The target is a transcriptional regulator.

Target sequence: MPEAPPPAPTGDELLKVLSALGNPHRMRIVAALMESRNYVSALARLIGMGRPLLHMHLQRLEAAGLVAGTLEVAEDGKTVKYFDVTPFFYELTPRVVAQAAATITDTTETDRTAGRSAKEEAK

Starting nanobody binder, numbered sequentially along the chain: QLQLVESGGGLVQAGGSLRLSCTASGSFGSMGWFRQGPGKEREFVAVILRKIGVTYYVDSVKGRFTISRDNAKNTLYLQMNSLKSEDTAVYYCAAAGIRGPRDYAYWGKGTRVTVSS

Modelled complex:
């Protein structure tokens, strides 16, 4: 496929990405990393967020593939983890969402299938 | 040498407004405001990112304060509305450098804001 549009995401991938971006803090963290890559303590000071909360948000963004951490050795010999945005691109249309929905496996939410599937007679 | 100079502080009645300015003598990355109230630690108030202009605010000032930046005048502003006595503080302008890690490396000397009832 030499002239490829971005490959359509799976439903599980799209859910993870949308869940990760569906938070005002995480969207703003992406914007801050667009300014420059940064390490956790400096980014926390820059945007006035506590370090544990920022770390949690970065982990969610990283698990969704939206940011990536890289270990680097600073001039003082210490190892520092820098976060940066990945070159992610997602085209969102009703067709893309509908096609992604057909591939959802629901493997991440076991209690949803136990209670709600039994009540949903629409199956 | 890179300098930040704040102005616009003063005495104002509760419910009133002030506009702080911070003139920069050079190019900076993200710029923000901090404050230190009587007997308190210095706290973050707001930041505006350089490239996209996205802003962050501490929860206690959201909806009341607006940070903005005039790149042509190299000036950062803080419009403070609906001021409360707990907003009494020395307000500091701070900036990140253009290169390297984006952390506040440059600080002004501060401008005093007093909110009286």
């Amino acid at each position: 496929m030499p002239e490829a549009p971005p490959p359509a995401p799976t439903g599980d991938e799209l859910l993870k990405v949308l869940s990760a971006l569906g938070n005002p803090h995480r969207m703003r963290i992406v914007a801050a990393l667009m300014e420059s890559r940064n390490y956790v303590s400096a980014l926390a000071r820059l945007i006035g967020m506590g370090r544990p909360l920022l770390h949690m948000h970065l982990q969610r963004l990283e698990a969704a593939g939206l940011v990536a951490g890289t270990l680097e050795v600073a001039e003082d010999g210490k190892t520092v983890k820098y976060f940066d945005v990945t070159p992610f691109f997602y085209e969102l249309t009703p067709r893309v969402v509908a096609q992604a929905a057909a591939t959802i496996t629901d493997t991440t939410e076991t209690d949803r299938t136990a209670g709600r599937s039994a009540k949903e007679e629409a199956k | 040498q890179l300098q930040l100079v704040e102005s616009g502080g003063g005495l104002v009645q509760a419910g009133g407004s002030l506009r702080l300015s911070c003139t920069a003598s050079g190019s900076f990355g993200s710029m923000g405001w901090f404050r230190q109230g009587p007997g308190k630690e210095r706290e973050f108030v707001a930041v505006i990112l350089r490239k996209i202009g996205v802003t962050y605010y501490v929860d206690s000032v959201k909806g009341r304060f607006t940070i903005s930046r005039d790149n042509a005048k190299n000036t950062l502003y803080l419009q403070m509305n609906s001021l409360k006595s707990e907003d009494t503080a020395v307000y500091y302008c701070a900036a990140a450098g253009i290169r390297g890690p984006r952390d506040y490396a440059y600080w002004g000397k501060g401008t005093r804001v007093t909110v009286s009832s």

All structures and binding outcomes here are computed, not measured.

Round 1 makes two binder mutations, I to S at position 52 and Y to L at position 56. I52 rests against target M34, while Y56 touches target R28 and I47 and hydrogen-bonds to the backbone of R28 and I29. When both are applied, binding is predicted to strengthen, and this variant becomes the reference, the best design so far. The S52 backbone bonds to target E35, and L56 still meets R28 and I47, although binder K62 now lies near the like-charged R28. Neither mutation can be credited alone.

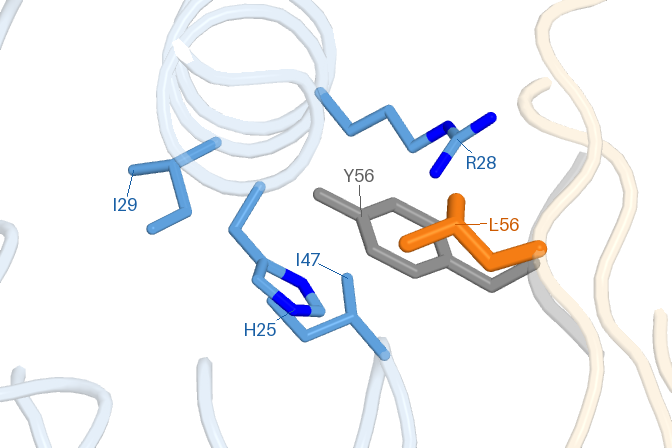
Y (gray) to L (orange) at position 56, with target H25, R28, I29 and I47 in blue. These views use one predicted model apiece and draw its polar contacts as dashes; the text follows the consensus of the predictions, so the two can differ.

Round 2 tries S to A at position 52, whose backbone bonds to target E35. The predicted consequence is weakened binding, so serine stays. Alanine only grazes E35, suggesting that the serine hydroxyl helps hold the loop in a bonding shape.

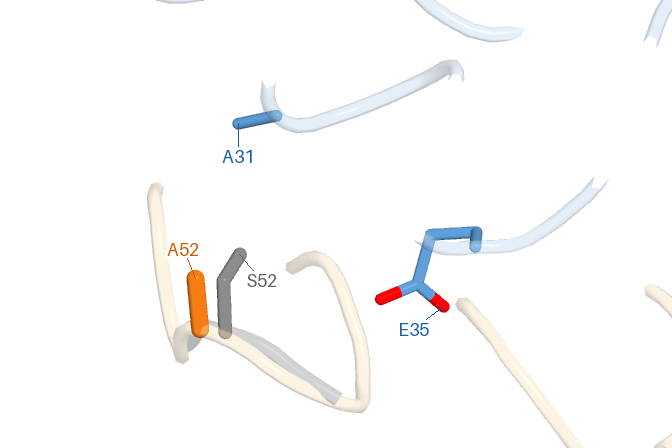
S to A at position 52, with target A31 and E35.

Round 3 mutates V to Y at binder position 47, which lightly brushes target L46 and I47. In predicted binding, this is a large step backward from the reference. No reliable complex emerges, perhaps because the ring cannot fit in valine's space.

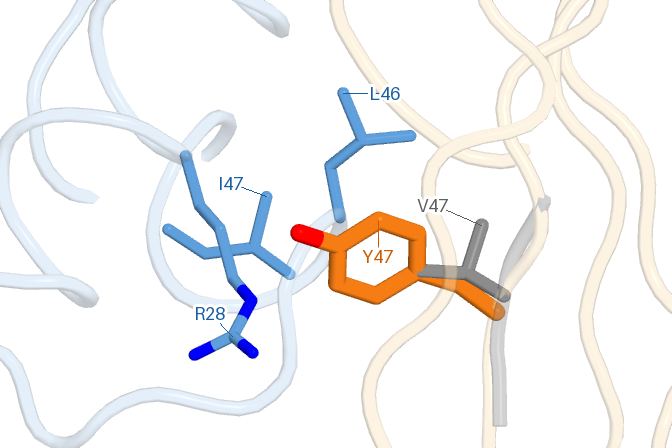
V to Y at position 47, with target R28, L46 and I47.

Round 4 combines L to E at position 56 with Y to S at position 104. L56 contacts target R28 and I47; Y104 lies against target R45 and L46 and bonds to the L46 backbone. With both applied, binding is expected to weaken sharply. The binder has no dependable placement. Both mutations remove nonpolar surface, and either could be responsible.

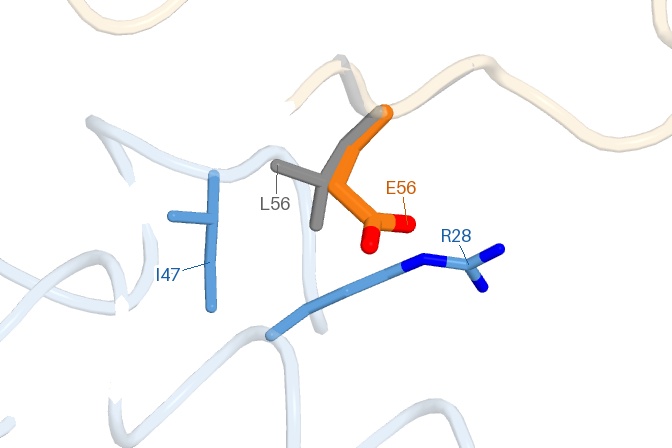
L to E at position 56, overlaid on the reference pose, with target R28 and I47.

Round 5 makes D to G at position 103, which forms a salt bridge with target R45. The computed consequence is greatly weakened binding. No convincing pose remains, plausibly because glycine removes the charge and loosens the loop.

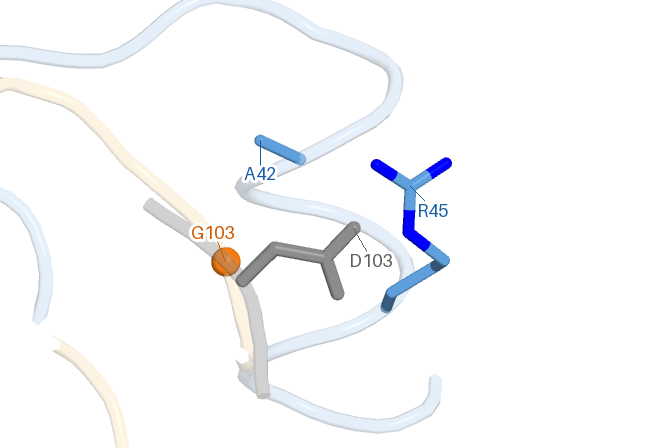
D to G at position 103, with target A42 and R45.

Round 6 tests L to Y at position 49, which sits against target A31, A32 and E35. Modelled binding falls far behind the reference. Tyrosine keeps those contacts, reaches target I47 and bonds to the R28 backbone. However, binder S30 and K51 lose hydrogen bonds to E35, and binder V54 leaves A31. The larger ring seems to gain its contacts by displacing its neighbors.

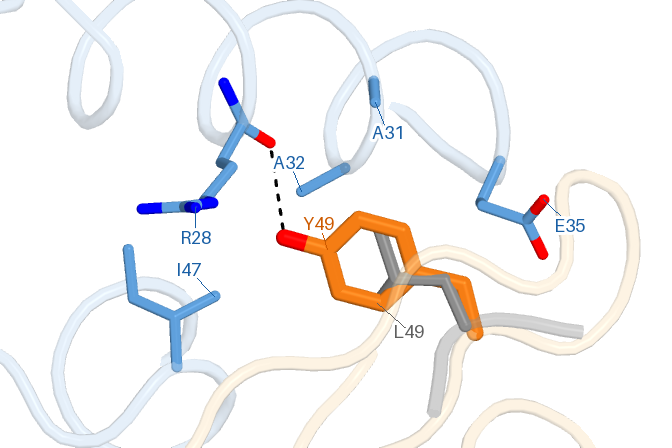
L to Y at position 49, with target R28, A31, A32, E35 and I47.

Round 7 tries L to I at position 56, beside target R28 and I47. When it is applied, binding is predicted to strengthen, and the variant becomes the reference. Isoleucine touches the same partners, so the contacts do not explain the gain; its branching may simply fit better.

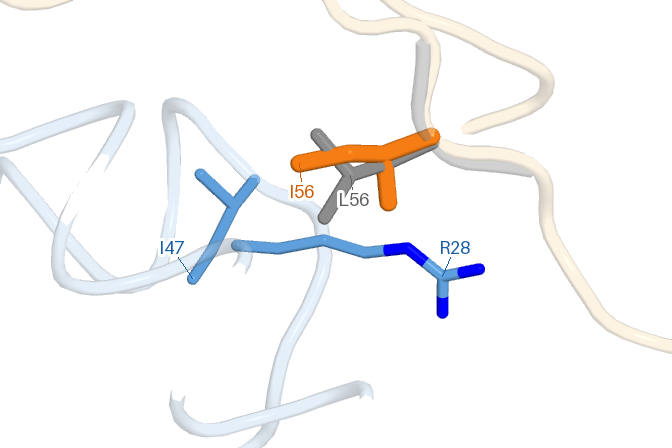
L to I at position 56, with target R28 and I47.

Round 8 mutates Y to K at position 104, which covers target R45 and L46 and bonds to the latter's backbone. The expected consequence is much weaker binding. The complex becomes uncertain, probably because lysine lacks the ring and brings positive charge toward R45.

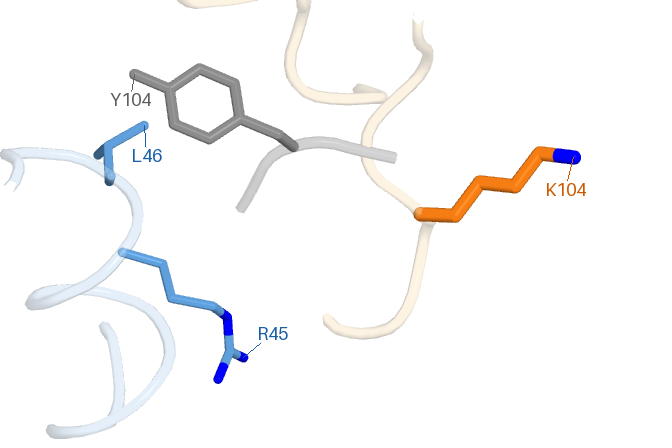
Y to K at position 104, overlaid on the reference pose, with target R45 and L46.

Round 9 makes K to R at position 51, which touches and hydrogen-bonds to target E35. In predicted binding, this is neither a gain nor a loss, so lysine stays. Arginine loses the bond to E35's backbone but still touches that residue and bonds to it through its own backbone, which apparently suffices.

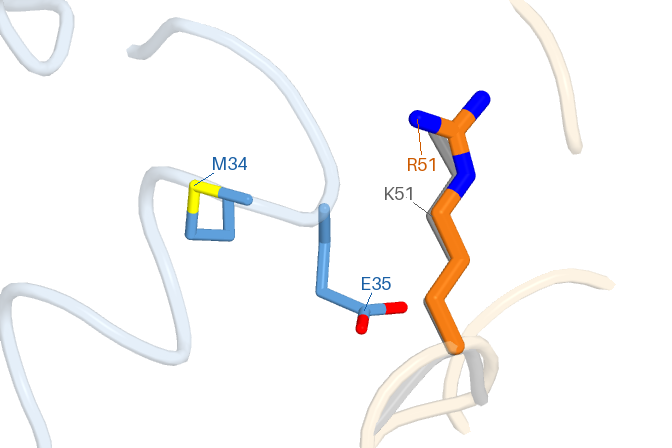
K to R at position 51, with target M34 and E35.

Round 10 tests G to N at position 100, which has no consistent contact with the target. With this mutation, modelled binding strengthens, giving a new reference. Asparagine makes no lasting contact either, but binder P101 now meets target S36, and binder R102 shifts from S36 to target Y39. Replacing flexible glycine may help indirectly by shaping the loop.

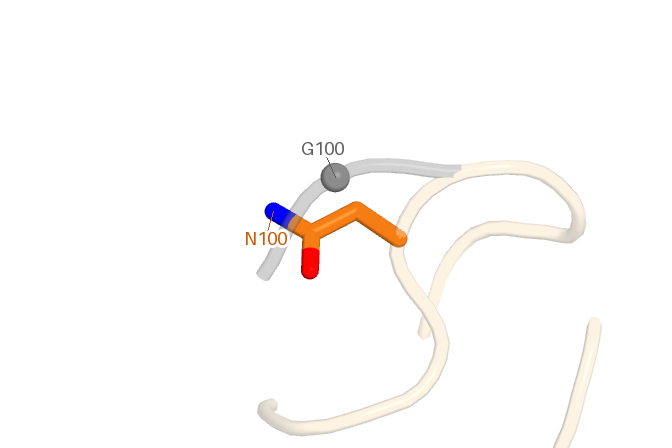
G to N at position 100, with no target residue close enough to draw.

Round 11 tries R to E at position 102, which touches target N38, Y39 and Y82 and bonds to N38 through its own backbone. The predicted consequence is preserved binding, and the reference stands. Glutamate keeps only the N38 interactions, suggesting that the backbone matters more here than the charge.

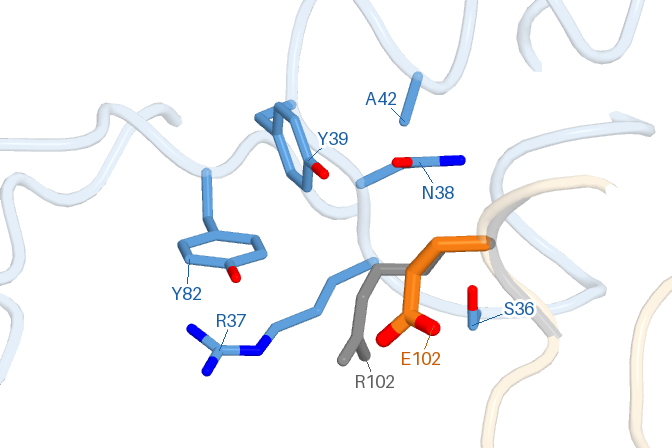
R to E at position 102, with target N38, Y39 and Y82.

Round 12 mutates D to I at position 103, which rests on target A42 and pairs with R45. In computed binding, this is a long step back from the reference. No trustworthy pose results; nonpolar bulk apparently cannot replace the salt bridge.

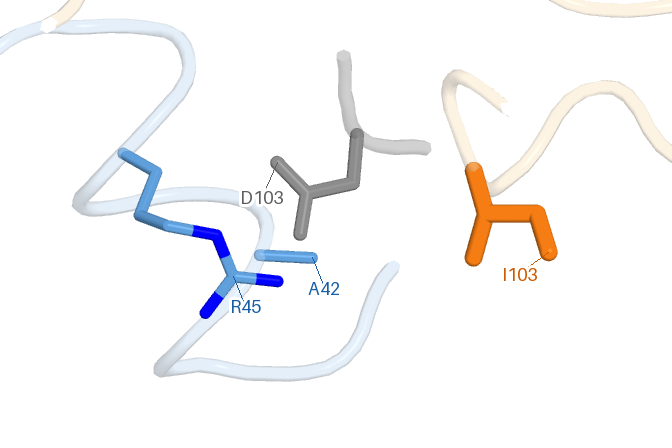
D to I at position 103, with target A42 and R45.

Round 13 joins R to N at position 102 with D to I at position 103. R102 contacts target N38, Y39 and Y82, and D103 contacts target A42 and R45. When both are applied, predicted binding drops steeply. The pose is unresolved, as it is with I103 alone, which probably accounts for the loss.

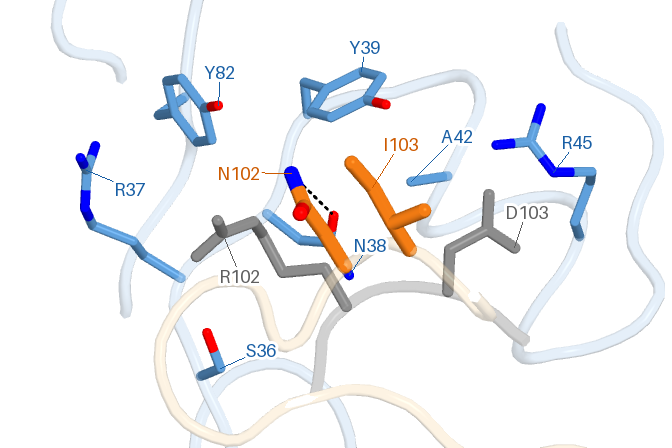
R to N at position 102 and D to I at position 103, with target N38, Y39, A42 and R45.

Round 14 pairs K to R at position 51 with D to F at position 103. K51 bonds to target M34 and E35, while D103 meets target A42 and R45. The modelled consequence is severely weakened binding, with no clear placement. Since R51 is tolerated in round 9, the missing aspartate is the likelier cause.

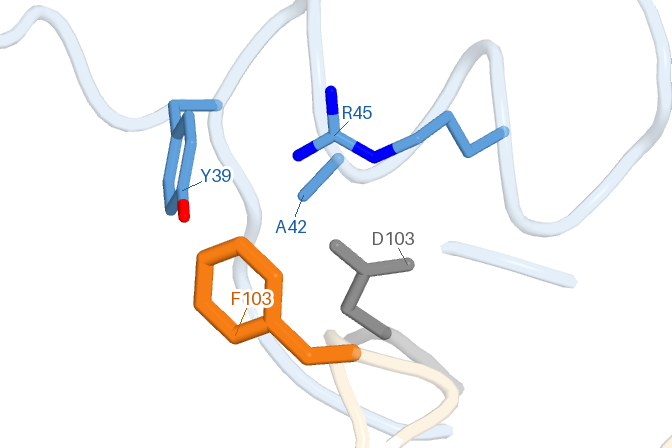
D to F at position 103, overlaid on the reference pose, with target Y39, A42 and R45.

Round 15 makes R to S at position 50 and I to Y at position 56. The R50 backbone bonds to target E35, and I56 touches target R28 and I47. For predicted binding, the pair is a step backward from the reference. Yet S50 keeps the bond, Y56 adds bonds to the backbone of target R28 and I29, binder V54 reaches R28, and binder K62 no longer sits near it. These contacts do not explain the loss, and neither mutation is isolated.

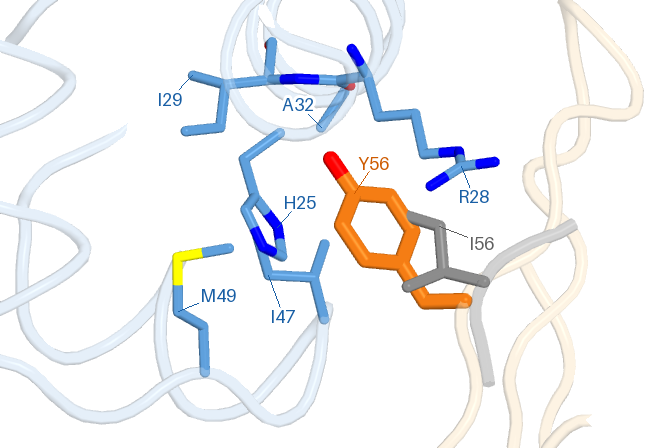
I to Y at position 56, with target R28, I29 and I47.

Round 16 tests R to N at position 102 alone, where arginine touches target N38, Y39 and Y82. When it is applied, binding is expected to persist about unchanged, so arginine stays. Asparagine keeps the backbone bond to N38 and trades the aromatic contacts for hydrogen bonds to target S36, N38 and the R37 backbone, seemingly an even exchange.

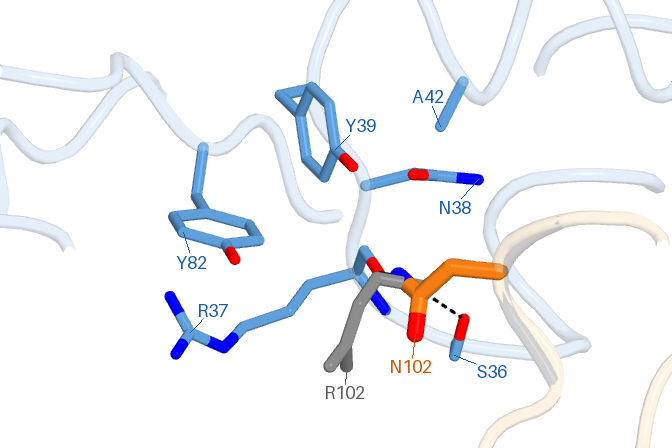
R to N at position 102, with target S36, R37, N38, Y39 and Y82.

Round 17 combines S to K at position 30 with P to L at position 101. S30 skims target E35 and L46, and P101 leans on target S36. The predicted consequence is far weaker binding, without a reliable pose. Lysine may crowd the interface, or the loop may need proline's rigidity.

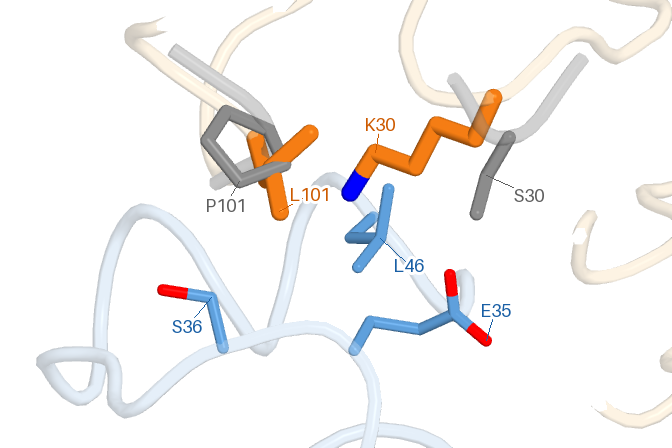
S to K at position 30 and P to L at position 101, overlaid on the reference pose, with target E35, S36 and L46.

Round 18 makes V to L at position 47 and K to Y at position 51. Binder V47 just reaches target L46 and I47, while K51 bonds to target M34 and E35. In computed binding, this is a major retreat from the reference. No credible complex forms. Crowding at position 47 would fit round 3, but losing the positive charge near E35 could also matter.

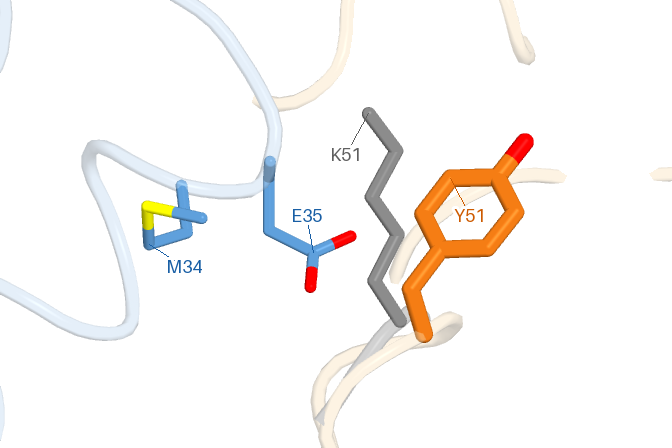
K to Y at position 51, overlaid on the reference pose, with target M34 and E35.

The best design overall is the round 10 reference, carrying S52, I56 and N100. Its modelled interface is confident, and it is predicted to bind far better than the start.

Final sequence: QLQLVESGGGLVQAGGSLRLSCTASGSFGSMGWFRQGPGKEREFVAVILRKSGVTIYVDSVKGRFTISRDNAKNTLYLQMNSLKSEDTAVYYCAAAGIRNPRDYAYWGKGTRVTVSS

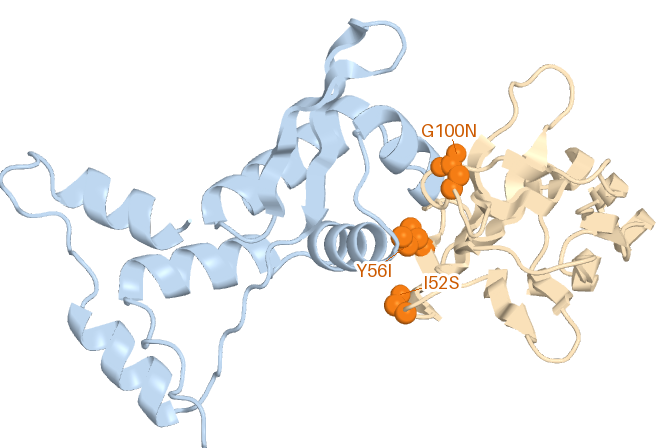
The final complex, with the target pale blue, the binder pale orange and side chains that differ from the start as orange spheres.

The predictions favor a binder that engages target R45 and L46 with aspartate at position 103 and tyrosine at 104. Nonpolar F44, L49, V54 and I56 cover the target surface around A31, A32 and I47, with isoleucine preferred to leucine at 56. The backbone of binder positions 50 to 52 holds target E35, with lysine or arginine accepted at 51 and serine favored at 52. Asparagine is preferred to glycine at 100, while 102 accepts varied polar side chains that keep its backbone bond to target N38. The predictions disfavor removing the charge at 103, placing lysine at 104, and putting a bulky ring at binder position 47 or 49.